# Nanobody mutations at the surface of a ribbon-helix-helix protein

The target is a ribbon-helix-helix domain-containing protein from Rhodospirillales, and the sequence used may be a single domain of it. The binding site spans two helical stretches and the loop and strand of a serine-rich C-terminal tail. All structures and binding effects described here are computed, and none is measured.

Target sequence: MSTGPQISKRSIRLLGHPTSVSLEDAFWQALAEIAAAQGRTVTALIADIDRTRSGEKDKNLSSLLRVYALQWYQQQVSSMARTSFSPNSSSHSSNRS

Starting nanobody: QVQLQESGGGLVQAGGSLRLSCAASGSIGSIIALGWYRQAPGKLRELVAAITRLGIQNYADSVKGRFTISRDNAKNTVYLQMNSLKAEDTAVYYCNAREFSGYKITDYWGQGTQVTVSS

Co-folded model of the target and the binder:
Amino acid sequence: MSTGPQISKRSIRLLGHPTSVSLEDAFWQALAEIAAAQGRTVTALIADIDRTRSGEKDKNLSSLLRVYALQWYQQQVSSMARTSFSPNSSSHSSNRS
Amino acid sequence: QVQLQESGGGLVQAGGSLRLSCAASGSIGSIIALGWYRQAPGKLRELVAAITRLGIQNYADSVKGRFTISRDNAKNTVYLQMNSLKAEDTAVYYCNAREFSGYKITDYWGQGTQVTVSS
Repeated sequence: MSTGPQISKRSIRLLGHPTSVSLEDAFWQALAEIAAAQGRTVTALIADIDRTRSGEKDKNLSSLLRVYALQWYQQQVSSMARTSFSPNSSSHSSNRS
Repeated sequence: QVQLQESGGGLVQAGGSLRLSCAASGSIGSIIALGWYRQAPGKLRELVAAITRLGIQNYADSVKGRFTISRDNAKNTVYLQMNSLKAEDTAVYYCNAREFSGYKITDYWGQGTQVTVSS
């Protein structure tokens, strides 16, 4: 993380209601990367993550988003460790559902 | 398209150090991780270290405590500091950039740089 992270507040409409979300710019960028990887908007991603807290209503949404982003990146680097590549590959594309 | 330009390989005595660099350029907006793989003769290409935008790192067990990956986001450059080198670290080292977009993973590779550790 950079020293003195910038925090940006955004209003995100969840289930028809505006919800205020405050995150460091690096986490907003991370959510944008994750949403692009999943072929969807940041708002749709946040809505899905928000739905996962239905049994834990006192959890802060911004905290859930930070944890989600960190876990997502951890999963990505862990998957890189499990993958062996042929010696002659200059690029490798895979489709996964 | 992503282009990767590597530097820093060479011959070094056991116990010595080298620093590899790799600059990423082109359409890098969907690059979620940068890293280094290595390949010794007769072996598959294996992960050495990887790092993400948020600084989440992963290392092969064989290099933990000896190698350090870092990135300079302003230069889109990844570094591998290799200390306490051993003969078994001898390999071609490849820079990797992993793109993930629309559920599709694409890996880009540098040309490879030889690291040779003499005893």

Numbering is sequential along each chain and follows no antibody scheme. At the start, the nanobody's CDR1 and CDR2 lie against the helices, its framework meets the target around Met80 and Phe85, and its CDR3 reaches both the helices and the tail. Every mutation is in the nanobody. Each mutant is compared with the parent sequence, meaning the best design up to that point.

## CDR3 along the tail and the helix end

Ile105Thr scores below the parent sequence. Either residue forms a backbone hydrogen bond with target Ser94, but two contacts disappear elsewhere in CDR3: Phe100 leaves target Gln76, and Gly102 loses its backbone bond to target Ala36. The smaller, more polar side chain may therefore alter how the whole loop sits.

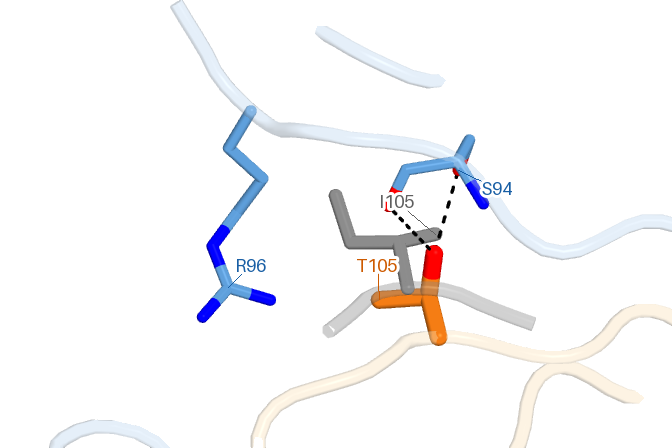
Ile105Thr near target Ser94 and Arg96, with the old side chain in gray, the new one in orange and target residues in blue. Here and below, any dashes link polar atoms that lie close in one sampled model; only those that persist from model to model count as bonds in the text.

Gly102Thr is predicted to be damaging. Glycine makes backbone hydrogen bonds with target Ala36 and Ala37 at the end of a helix, whereas threonine keeps only the bond to Ala37. Nanobody Asp107 also loses contact with target Phe85. Threonine branches close to the backbone, which may hinder the geometry needed for both bonds.

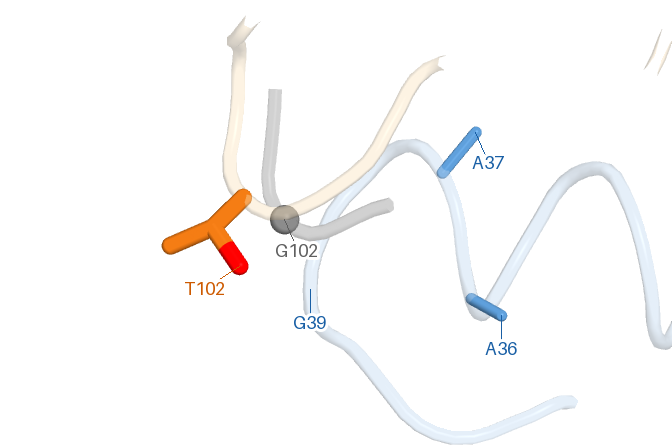
Gly102Thr beside target Ala36, Ala37 and Gly39.

The combination of Arg98Leu and Ile105Thr underperforms severely in silico. In the parent sequence, Arg98 hydrogen-bonds to target Ser79 and rests against Met80, while Ile105 pairs with the backbone of target Ser94. The mutant cannot be placed reliably on the target, so its contacts are unknown. Ile105Thr alone costs less, which suggests that replacing the arginine adds to the damage.

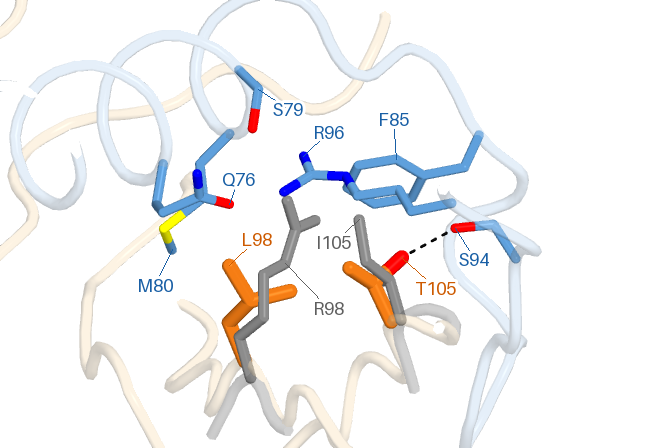
Arg98Leu and Ile105Thr with target Ser79, Met80, Phe85 and Ser94.

## CDR1 against target Trp72

Ile32Ser scores far below the parent sequence. Isoleucine lies against target Trp72 and Gln76, and with serine the prediction finds no dependable binding arrangement. A small hydroxyl side chain is probably a poor substitute for a hydrocarbon surface next to the tryptophan ring.

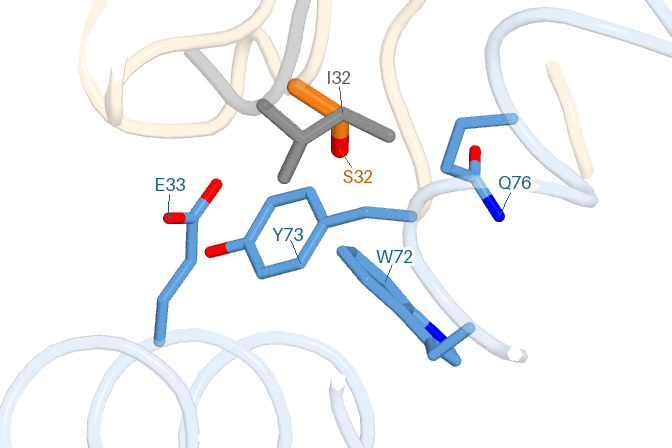
Ile32Ser among target Glu33, Trp72, Tyr73 and Gln76.

## The two flanks of CDR3

Ile105Thr together with Asp107Tyr is predicted to be strongly damaging. Tyr107 still meets target Phe85 but lacks the aspartate's backbone bond to target His92, and Thr105 only grazes target Ser94 and Arg96. Nanobody Gly102 and Tyr103 lose backbone bonds to target Ala36 and Ala37, respectively, and framework Arg45 loses its packing against target Phe85. A new bond from nanobody Arg98 to the target's Gln76 backbone does not compensate. The bulky tyrosine may displace a loop already disturbed by Thr105.

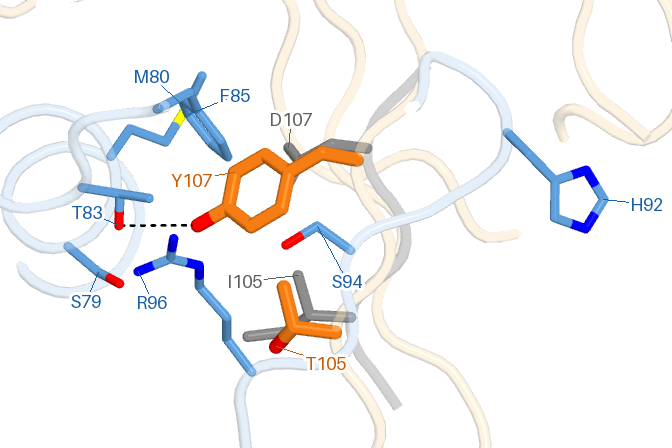
Ile105Thr and Asp107Tyr with target Phe85, His92, Ser94 and Arg96.

Phe100His with Gly102Gln is predicted to be tolerated, scoring about level with the parent sequence, and is not retained. Histidine keeps the contact with target Ala37, gives up Trp72, and hydrogen-bonds to Gln76 where phenylalanine simply rested against it. Gln102 preserves the backbone bonds to target Ala36 and Ala37, and nanobody Arg53 gains contact with target Gln29. Glycine is evidently not required for those two bonds, although the separate effects of the mutations are unknown.

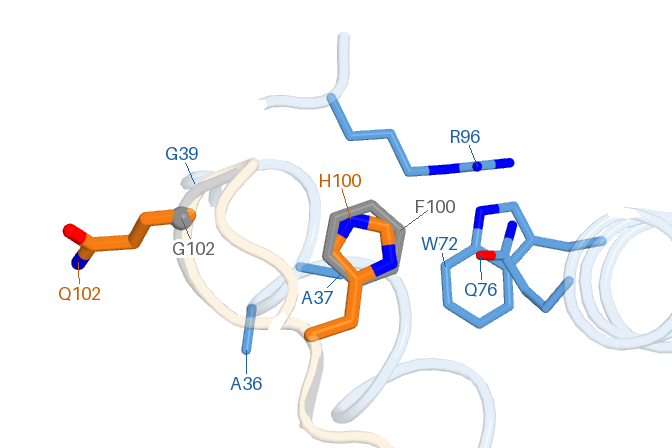
Phe100His and Gly102Gln with target Ala36, Ala37, Trp72 and Gln76.

Asp107His underperforms by a wide margin in silico. Aspartate touches target Phe85 and bonds to the backbone of His92, while the histidine mutant has no reliable placement. Both ring-bearing replacements at this position occur in poorly scoring mutants, suggesting that aspartate's compact size or negative charge helps CDR3 hold its shape.

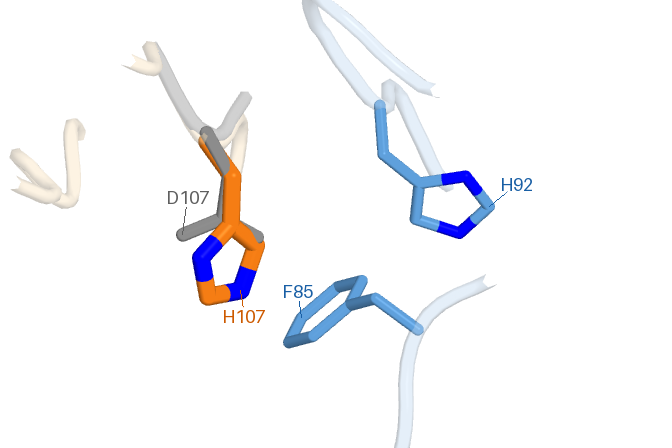
Asp107His, laid onto the earlier design's pose, near target Phe85 and His92.

## The helical face and target Met80

Ile32Val with Gly102Ala scores above the parent sequence, and both mutations are carried forward. Valine keeps the contact with target Trp72 and touches Glu33 in place of Gln76. Alanine retains both backbone bonds to target Ala36 and Ala37. Unlike serine, valine plausibly preserves enough nonpolar surface at position 32, and alanine may stiffen CDR3 without threonine's branching. Neither mutation is tested alone, so the gain belongs to the pair.

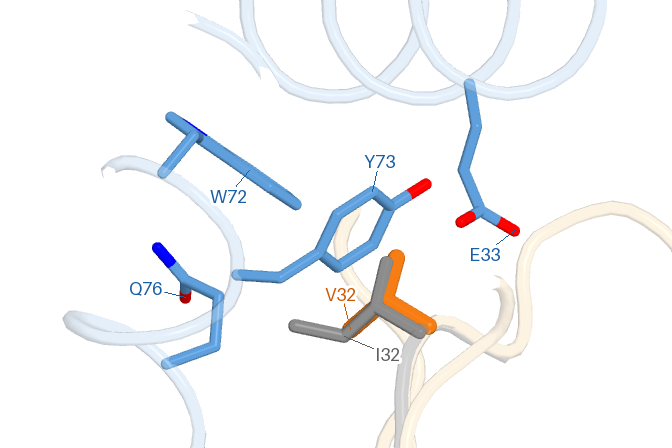
Ile32Val among target Glu33, Trp72, Tyr73 and Gln76.

Ile56Leu and Asn58Asp, both in CDR2, together score far below the new parent sequence. Before the change, Ile56 lies against target Tyr73 and Gln74, and Asn58 touches target Val77 and hydrogen-bonds to its backbone. No trustworthy complex is predicted afterward. Leucine shifts the side-chain branch point, and aspartate replaces a hydrogen-bond donor with a negative charge, so either could be responsible.

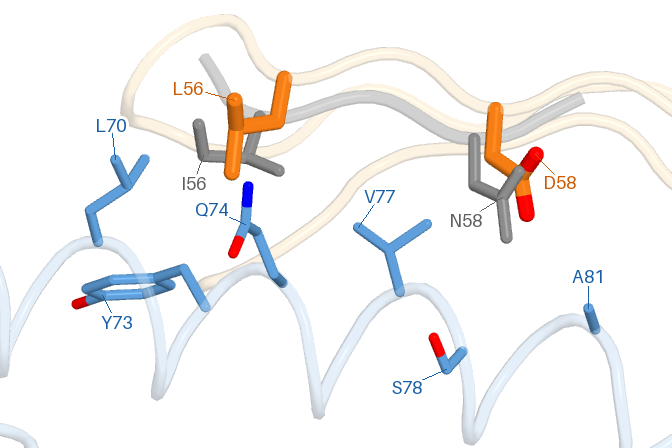
Ile56Leu and Asn58Asp with target Leu70, Tyr73, Gln74 and Val77.

Arg98Leu, now on its own, is predicted to be severely damaging. Arginine rests against target Met80 in this parent sequence, and the leucine mutant fails to settle into a credible position on the target. Hydrophobicity alone appears insufficient here. Arginine's reach and charged tip, which can also bond to target Ser79, are the likely missing features.

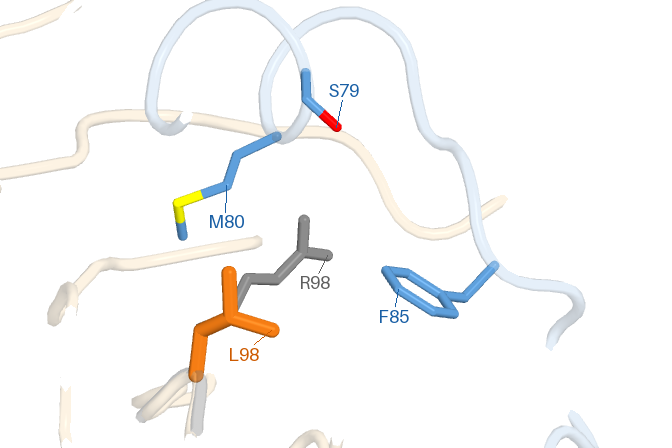
Arg98Leu, laid onto the earlier design's pose, near target Ser79, Met80 and Phe85.

## CDR3 by the tail, and the residues around target Val77 and Met80

Lys104Arg scores about the same as the parent sequence and is not carried forward. Lysine only brushes target Ser93, Ser94 and Asn95, and arginine makes no persistent contact. Exchanging one long, positive side chain for another probably matters little at such a peripheral position.

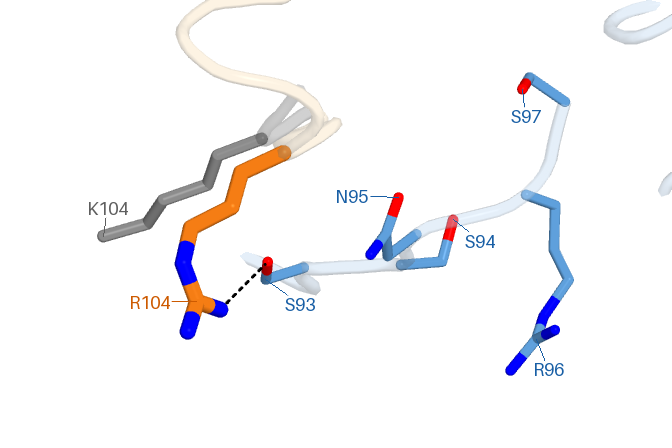
Lys104Arg beside target Ser93, Ser94 and Asn95.

Asn58Thr with Arg98Val underperforms heavily in silico. The mutations replace the asparagine that bonds to target Val77 and the arginine that covers target Met80, and the resulting complex is too uncertain to interpret. The outcome fits a need for a long, polar side chain at position 98. It cannot establish the cost of changing Asn58, which is never mutated alone.

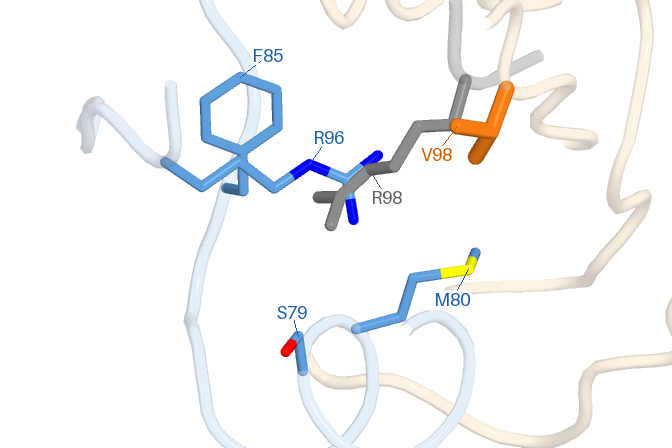
Arg98Val near target Ser79, Met80 and Phe85.

## The stem and tip of CDR3

Tyr108Phe scores below the parent sequence. Neither residue makes a lasting contact with the target, so the interface does not explain the result. The lost hydroxyl might have a role within the nanobody itself.

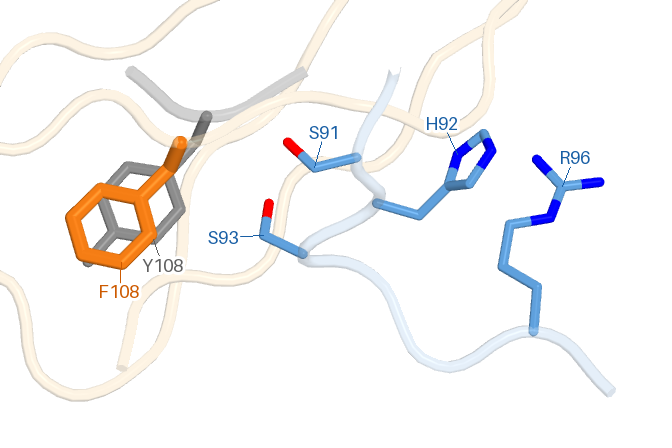
Tyr108Phe with target Ser91, His92, Ser93 and Arg96.

Tyr103Ala combined with Thr106Asn is predicted to be damaging. Tyrosine lies against target Gln38 and makes a backbone bond to Ala37, whereas alanine keeps only a faint contact with Ala37. Threonine's marginal contacts with target His92 and Ser93 fade with asparagine. Nanobody Ala102 also loses its bond to target Ala36, although Arg98 regains one to target Ser79. The tyrosine ring may help seat the loop tip, but the two mutations cannot be separated.

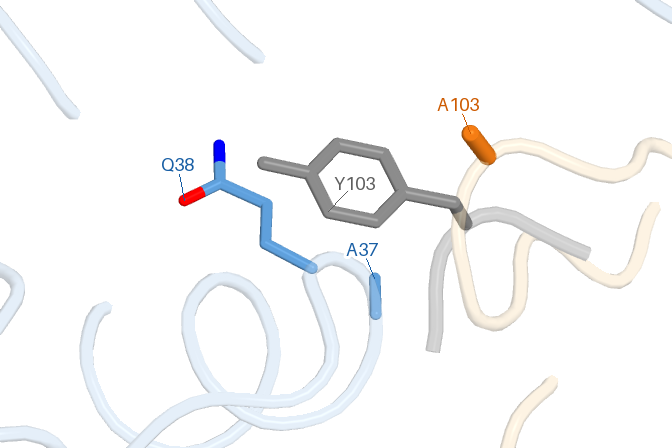
Tyr103Ala beside target Ala37 and Gln38.

Glu99Lys scores far below the parent sequence. Neither side chain consistently touches the target. Elsewhere, nanobody Ala102 loses its backbone bond to target Ala36, and Arg98 gains a bond to target Ser79. These small shifts do not account for so large a drop. Reversing the charge next to Arg98 may disturb the electrostatics or shape of CDR3.

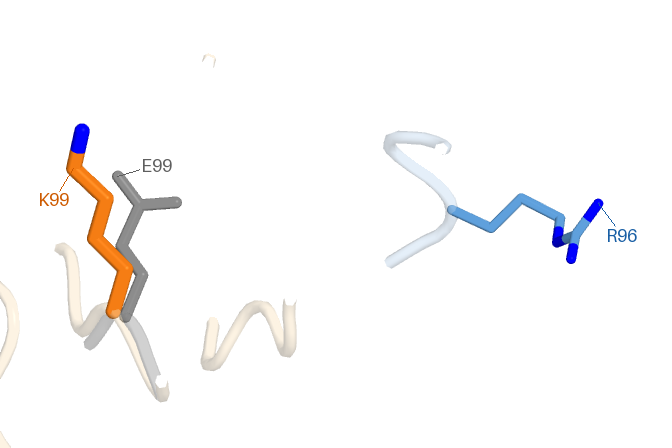
Glu99Lys with target Arg96.

## Side chains facing target Trp72 and Tyr73

Phe100Ile outperforms the parent sequence in silico and is carried forward. Phenylalanine touches target Ala37, Trp72 and Gln76, while isoleucine in this model touches only Ala37, so added contact does not explain the gain. Given that histidine is also accommodated in a double mutant, the site may simply suit something smaller than phenylalanine.

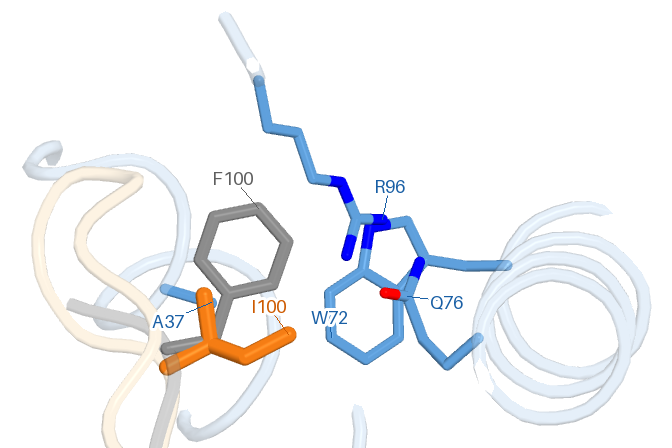
Phe100Ile among target Ala37, Trp72 and Gln76.

Thr52Ala is predicted to be advantageous and is retained. Alanine keeps threonine's contact with target Tyr73, and several nanobody residues gain contacts: Arg53 with target Glu33, Ile56 with target Val77, and Arg98 through a hydrogen bond to target Ser79. Trimming this side chain may let CDR2 settle closer to the helices.

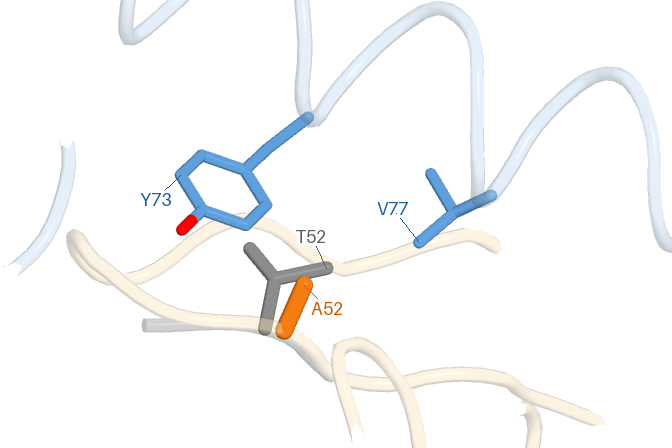
Thr52Ala beside target Tyr73 and Val77.

## The resulting complex

The best design carries Ile32Val, Thr52Ala, Phe100Ile and Gly102Ala. It scores far above the starting nanobody, and its interface is predicted with confidence. In this model Ile100 touches target Trp72 as well as Ala37, while the initial backbone bonds to target His92 and Ser94 are no longer evident.

Final nanobody: QVQLQESGGGLVQAGGSLRLSCAASGSIGSIVALGWYRQAPGKLRELVAAIARLGIQNYADSVKGRFTISRDNAKNTVYLQMNSLKAEDTAVYYCNAREISAYKITDYWGQGTQVTVSS

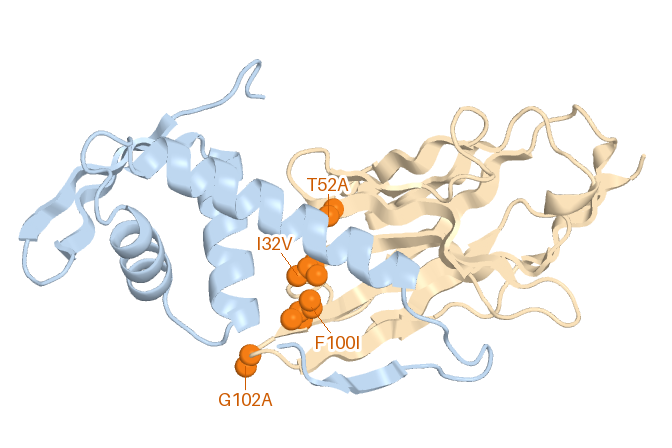
The whole final complex, with the target in pale blue, the nanobody in pale orange and side chains that differ from the start as orange spheres.

## What the predictions favor

The predictions favor compact, nonpolar side chains against the target's helices: valine at nanobody position 32 and isoleucine at 100 beside target Trp72, and alanine at 52 against target Tyr73. Nanobody Leu54 and Ile56 extend this surface over target Leu70, Tyr73 and Val77. Framework Tyr37, Leu47 and Trp109 meet target Met80 or Phe85, although these three and Leu54 are never varied.

Polar contacts surround this core. Nanobody Arg53 forms a salt bridge with target Glu33, Asn58 bonds to the target's Val77 backbone, and Arg98 reaches target Ser79 and Met80. Of these, only Arg98 is tested alone, and the predictions strongly favor keeping it. At the CDR3 tip, they favor a residue without branching near the backbone at 102, such as alanine, followed by Tyr103, preserving the bonds to target Ala36 and Ala37.

The predictions disfavor serine at nanobody position 32, shorter aliphatic residues at 98, lysine at 99, threonine at 102 or 105, and ring-bearing residues at 107, as well as the paired changes tried at 56 and 58. They also favor keeping Glu99 and Tyr108, which affect the outcome despite having no sustained contact with the target.